# Editing a nanobody against a polyketide cyclase/dehydrase/lipid transport protein

Target, from Chitinophagaceae: MYRIFLMLMLFTGAKVNAQMTAAQKFHWDADTAAVFSVKSLPVWDLIKETGKWNEISNGYVQSVTVMGDHPNQTRVVKFADGKERKDLVAQYQPEYKMIVLKLAAPLPAGIKEGVMAFYVTNKEAGGSELRITIVVKGEDVPKAALVEELKQEAAAYLKGVSARVSGK

Starting nanobody, numbered sequentially: QVQLQESGGGLVQAGGSLRLSCAASGTIEDDFIMGWYRQAPGKQREWVAGIFENGDTRYADFVKGRFTISRDNAKNTVFLQMNSLKPEDTAVYYCNRRELLGNDDDTPWGKGTQVTVSS

All structures and outcomes here are computed predictions, untested by experiment.

## Trial 1

Binder R98 and D104 both hold the target's Q91–Q93 stretch through hydrogen bonds and packing. Do R98->S and D104->N weaken the interaction?

Prediction: Yes, greatly. No reliable complex emerges. Serine's short reach or aspartate's lost charge could be responsible.

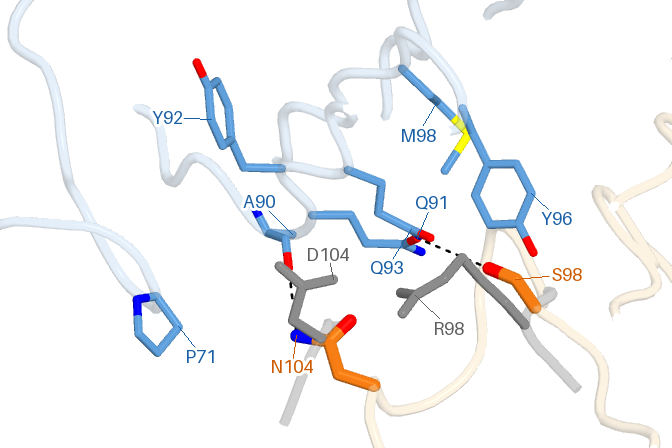
D104->N and R98->S near target Q91 and Q93, with old side chains gray, new ones orange and target residues blue. In every panel, a dashed line is a polar contact in that particular model; the description keeps to bonds found in a majority of the models.

## Trial 2

Binder D104 hydrogen-bonds to target A90, Y92 and Q93, and D105 to target N72. Does D104->Y with D105->N make a poorer binder?

Prediction: Yes, much poorer. Y104 meets target P71 but keeps only the Y92 bond, and N105 makes no lasting contact. The ring may disrupt this polar network.

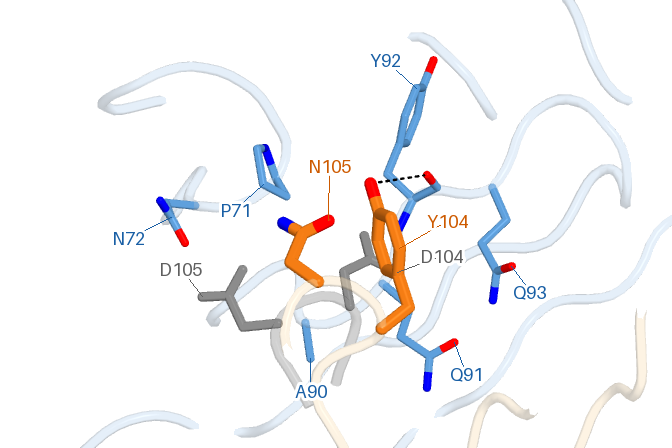
D104->Y and D105->N near target P71, N72 and Y92.

## Trial 3

Binder D30 touches target K25, N54 has no stable partner, and L100 touches target M98. The backbones of L100 and G102 bond to target Q91. Would a variant with D30->S, N54->R, L100->F and G102->K bind better or worse?

Prediction: Better, and it becomes the working design. R54 reaches target W28, Y119 and R131 and forms a salt bridge with target D31. F100 covers target M98, A117 and Y119, S30 meets target F26, and binder K102 keeps the backbone bond. Charge pairing and broader hydrophobic packing plausibly both contribute.

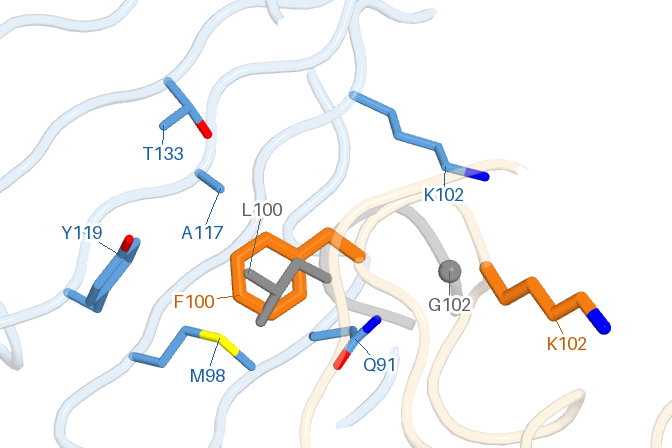
L100->F and G102->K near target Q91, M98, A117 and Y119.

## Trial 4

Binder E29 and S30 lie by target F26, I33 rests on target Y96 and M98, and R54 supplies the salt bridge. Do E29->D, S30->T, I33->V and R54->G raise binding?

Prediction: They lower it sharply. G54 loses arginine's contacts, and the shorter V33 misses M98. Either loss could matter.

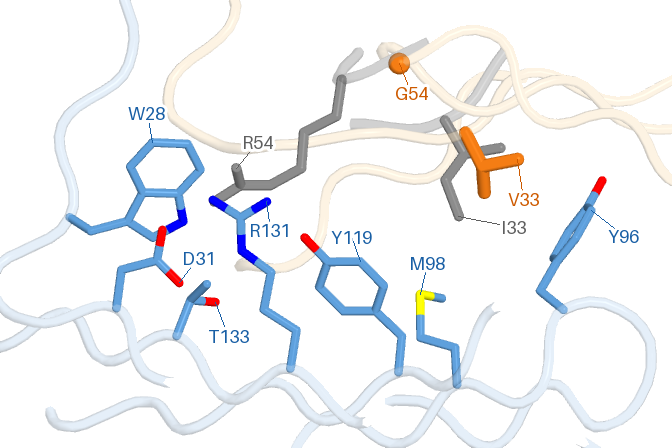
R54->G and I33->V near target W28, D31, Y96 and M98.

## Trial 5

Binder S30 touches target F26, binder D31 touches F26 and W28, I33 touches Y96 and M98, and D56 touches T121. Do S30->D, D31->P, I33->R and D56->K reduce affinity?

Prediction: Yes, severely. The model cannot place the binder with confidence. Proline may distort CDR1, or arginine may suit the hydrophobic patch poorly.

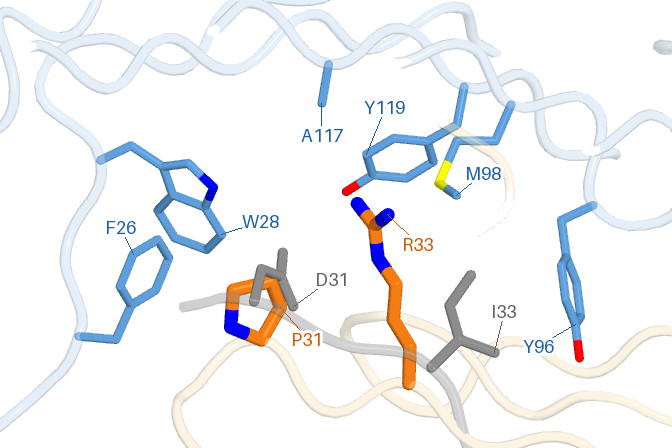
I33->R and D31->P, overlaid on the working design's pose, near target W28, Y96 and M98.

## Trial 6

Binder S30 meets target F26 and D56 meets T121. Binder G50 grazes target Y96, while F52 lies against Y96 and Y119. Do S30->T, G50->A, F52->P and D56->S strengthen binding?

Prediction: No, it gets far weaker, with no dependable binding mode. Proline removes an aromatic contact and constrains CDR2, making it one suspect.

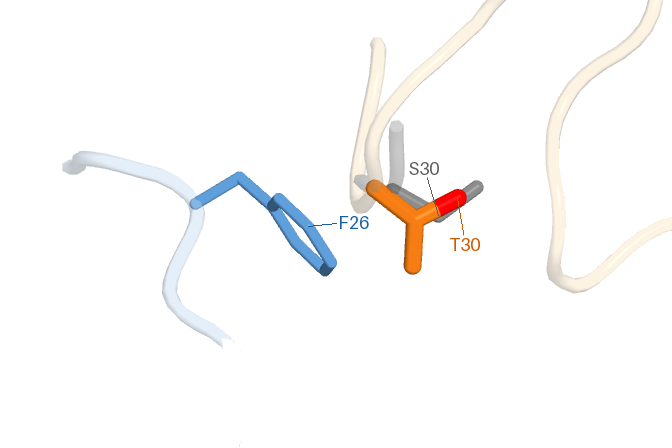
S30->T, overlaid on the working design's pose, beside target F26.

## Trial 7

Binder D31 touches target F26 and W28, and R98 hydrogen-bonds to target Q91. Do D31->G and R98->Y weaken the interaction?

Prediction: Yes, greatly. G31 only brushes its neighbors, and Y98 leans on target Q93 and Y96 without bonding to Q91. Ring packing may be a poor substitute for that bond.

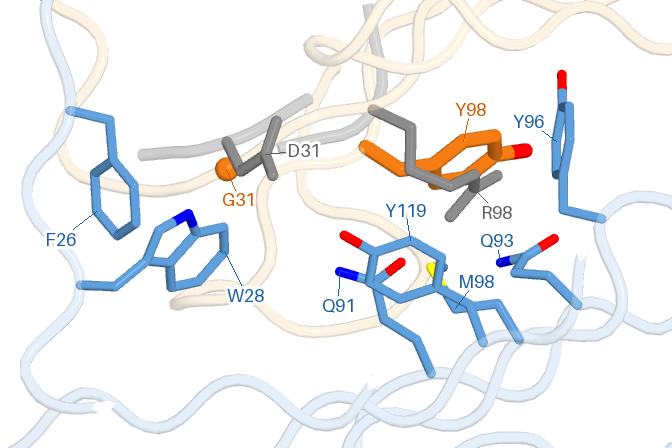
R98->Y and D31->G near target W28, Q91, Q93 and Y96.

## Trial 8

Binder D31 rests on target F26 and W28, while F32 has no consistent contact. Does D31->E with F32->Y make a poorer binder?

Prediction: No, a better one, now the working design. E31 hydrogen-bonds to target Y119 and T133 and pairs its backbone with H27's, which Y32 merely grazes. Binder I28, E29 and S30 gain contacts too. Glutamate's extra carbon probably brings both target hydroxyls within reach.

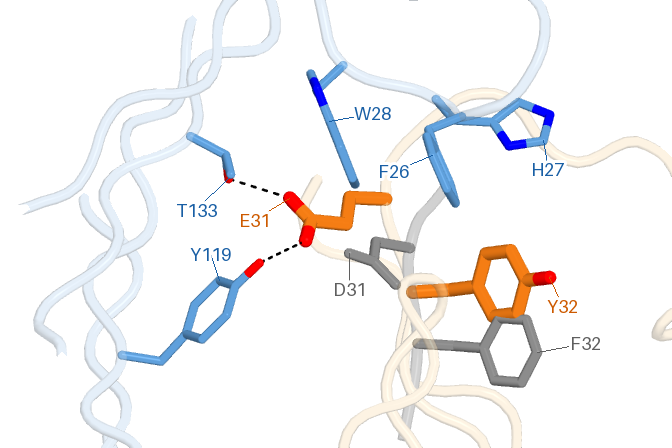
D31->E and F32->Y near target H27, Y119 and T133.

## Trial 9

Binder E53 hydrogen-bonds to target H27, and L101 lies across target E113, V115, V135 and K137. Would a variant with E53->F and L101->R bind better or worse?

Prediction: Worse. F53 trades its hydrogen bonds for aromatic packing. R101 bonds to H27's backbone but, of its four packing partners, keeps only V135. Leucine probably suits the valines better.

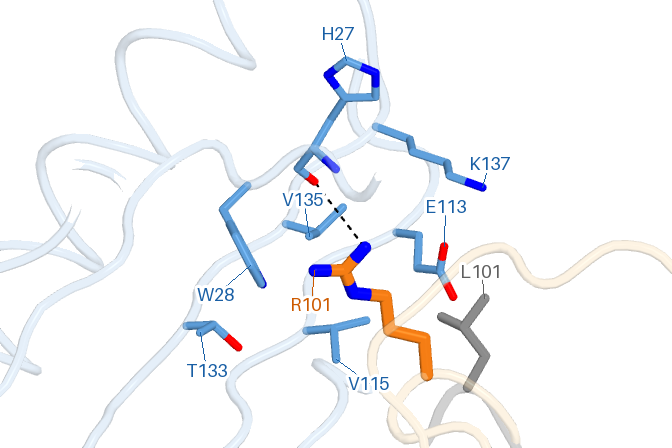
L101->R near target H27, V115 and V135.

## Trial 10

Binder G35 skims target Y96, and D104 bonds to target A90, Y92 and Q93. Do G35->W and D104->Y raise binding?

Prediction: They lower it sharply, leaving no trustworthy complex. Tryptophan may not fit where glycine sits, and tyrosine may again disturb the polar network.

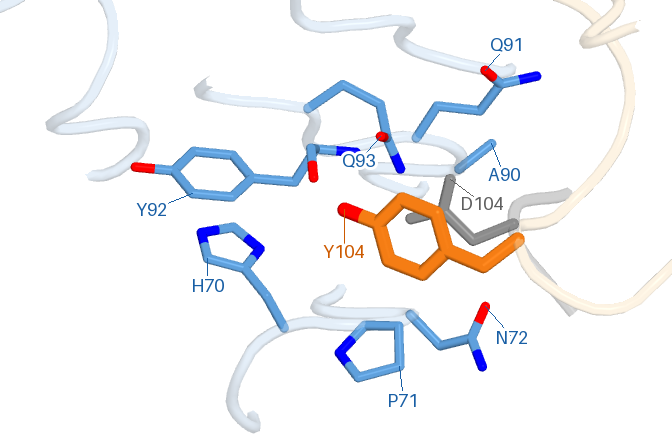
D104->Y, overlaid on the working design's pose, near target A90, Y92 and Q93.

## Trial 11

Binder S30 touches target V135, G35 skims Y96, E53 bonds to H27, and R54 pairs with target D31. Do S30->M, G35->L, E53->M and R54->W reduce affinity?

Prediction: Yes, severely, and the binder's placement becomes uncertain. Crowding or the loss of CDR2's polar contacts could explain it.

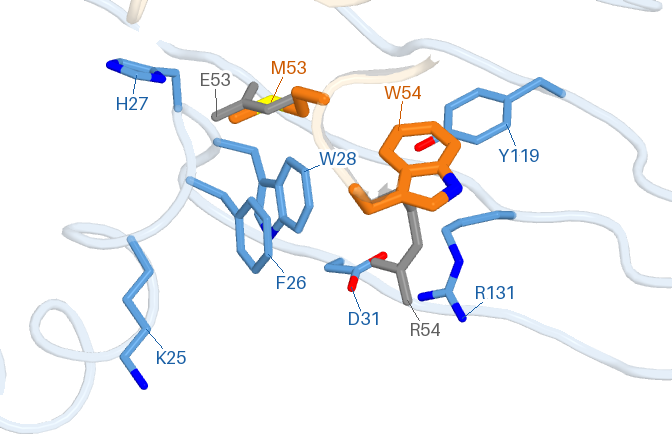
R54->W and E53->M, overlaid on the working design's pose, near target H27, W28 and D31.

## Trial 12

Binder I28 rests on target H27, and E31 bonds to target H27, Y119 and T133. Do I28->T and E31->M strengthen binding?

Prediction: No, it weakens. T28 loses contact and M31 keeps only target W28, although binder E29 gains a salt bridge with target K137. Methionine has the length but lacks the carboxylate, which probably matters.

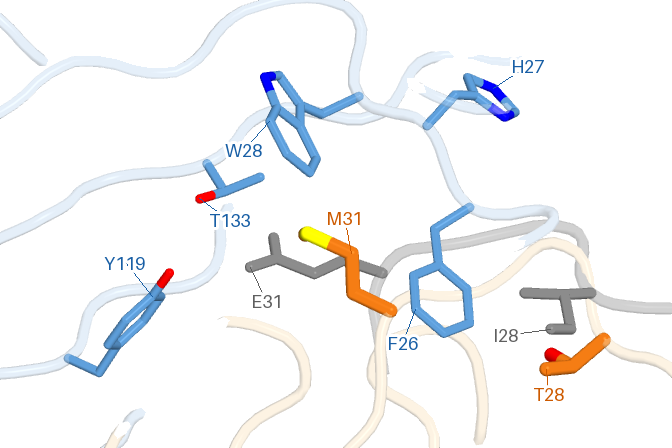
E31->M and I28->T near target H27, W28, Y119 and T133.

## Trial 13

Binder Y32 grazes target H27, and D105 hydrogen-bonds to target N72. Do Y32->F and D105->L weaken the interaction?

Prediction: No, it is essentially unaffected, and the working design stays. F32 still grazes H27, L105 only brushes N72, and binder D104 loses its bond to target Y92. The N72 bond and Y32's hydroxyl seem dispensable, which points to E31 for the gain in trial 8.

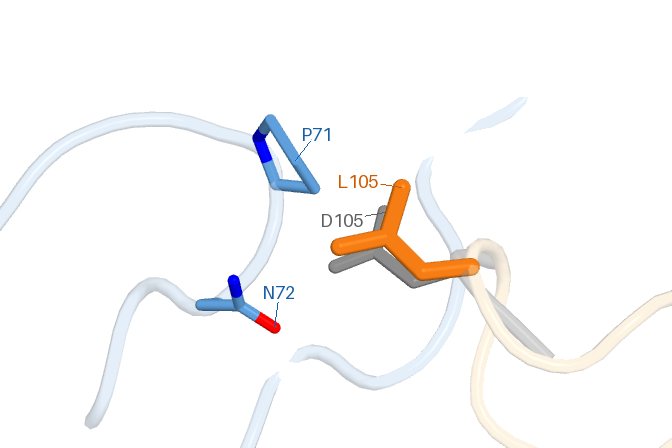
D105->L beside target P71 and N72.

## Trial 14

Binder E53 bonds to target H27, R54 pairs with target D31, F100 covers target M98, V100, A117 and Y119, and N103 lies loosely near target Q91. Do E53->K, R54->K, F100->S and N103->T make a poorer binder?

Prediction: Yes, much poorer, with no credible docked structure. Uncovering the hydrophobic patch or reversing the charge at 53 could be responsible.

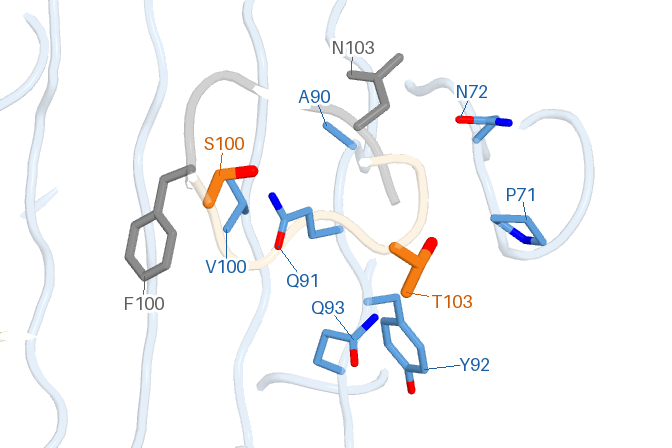
F100->S and N103->T, overlaid on the working design's pose, near target Q91 and V100.

## Trial 15

Binder R98 hydrogen-bonds to target Q91, which N103 touches lightly. Would a variant with R98->Y and N103->G bind better or worse?

Prediction: Far worse. Y98 rests on Q91 without bonding, G103 hardly touches it, and binder E99 loses its backbone bond there. As in trial 7, tyrosine seems unable to replace arginine.

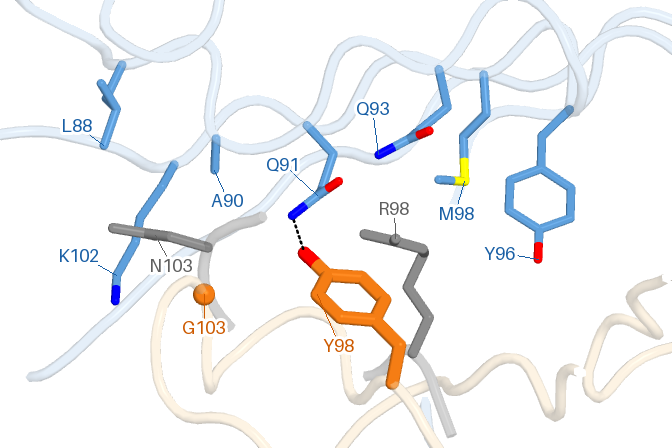
R98->Y and N103->G near target Q91 and Q93.

## Trial 16

Binder R54 pairs with target D31, and F100 covers the patch around target A117. Do R54->L and F100->W raise binding?

Prediction: They lower it. W100 keeps the patch and adds a hydrogen bond to target T133. L54 packs against target F26, W28 and R131 but cannot form the salt bridge, a plausible cause.

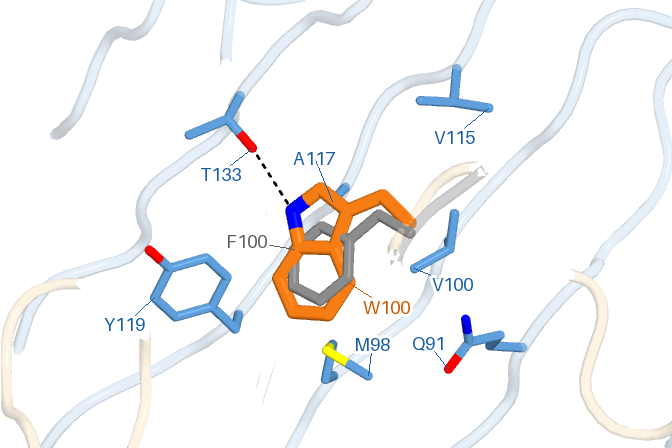
F100->W near target M98, A117, Y119 and T133.

## Trial 17

Binder S30 touches target V135, G50 grazes Y96, and the backbones of binder E99 and K102 bond to target Q91. Do S30->G, G50->V, E99->N and K102->N reduce affinity?

Prediction: Yes, severely. N99 keeps its bond, N102 switches to target K102, and V50 presses on Y96. The binder shifts and CDR1 loses bonds to target H27 and K137, perhaps because valine needs more room.

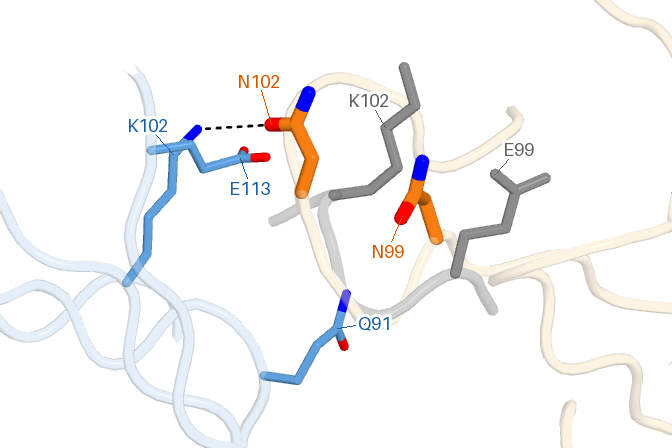
K102->N and E99->N near target Q91 and K102.

## Trial 18

Binder E29, E31 and E99 make backbone bonds to target K137, H27 and Q91 respectively, and G50 grazes target Y96. Do E29->Y, E31->Y, G50->Y and E99->Y strengthen binding?

Prediction: No, it gets far weaker, and no convincing complex forms. Four added rings may overcrowd the interface.

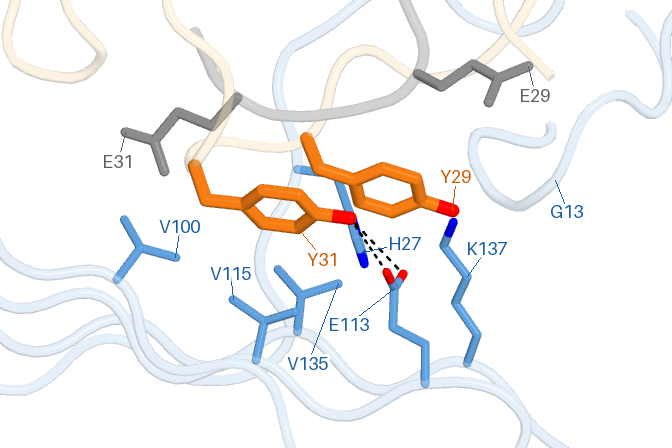
E31->Y and E29->Y, overlaid on the working design's pose, near target H27, V135 and K137.

## What this target wants

The best design comes from trial 8 and carries D30->S, D31->E, F32->Y, N54->R, L100->F and G102->K. It is predicted to bind far better than the start, with a confidently modelled interface.

Final sequence: QVQLQESGGGLVQAGGSLRLSCAASGTIESEYIMGWYRQAPGKQREWVAGIFERGDTRYADFVKGRFTISRDNAKNTVFLQMNSLKPEDTAVYYCNRREFLKNDDDTPWGKGTQVTVSS

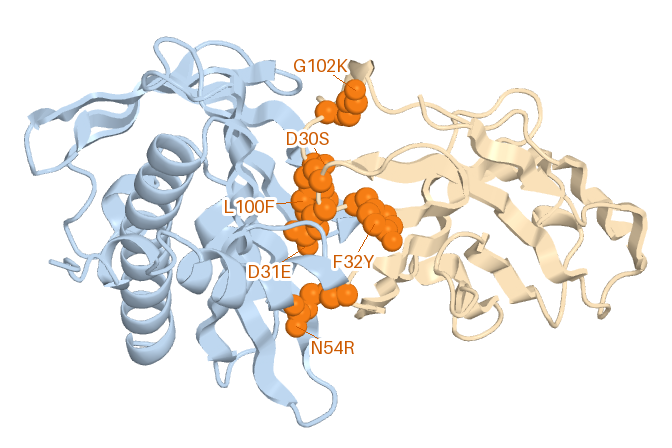
The final complex, with the target pale blue, the binder pale orange and changed side chains as orange spheres.

Edits always come in groups, so each position's role is inferred. The predictions favor hydrophobic cover in the middle: binder F100 over target M98, V100, A117 and Y119, L101 on target V115 and V135, and I33, W47 and F52 around target Y96.

Around this core they favor well-matched polar side chains. Binder E31 reaches the hydroxyls of target Y119 and T133, E53 bonds to target H27, and R54 pairs with target D31. Binder R98 and D104, helped by CDR3's backbone, hold target A90–Q93.

Binder positions 32 and 105 appear tolerant. The predictions argue against shrinking F100, enlarging G35 or G50, placing proline at 31 or 52, and trading the polar anchors for hydrophobic bulk.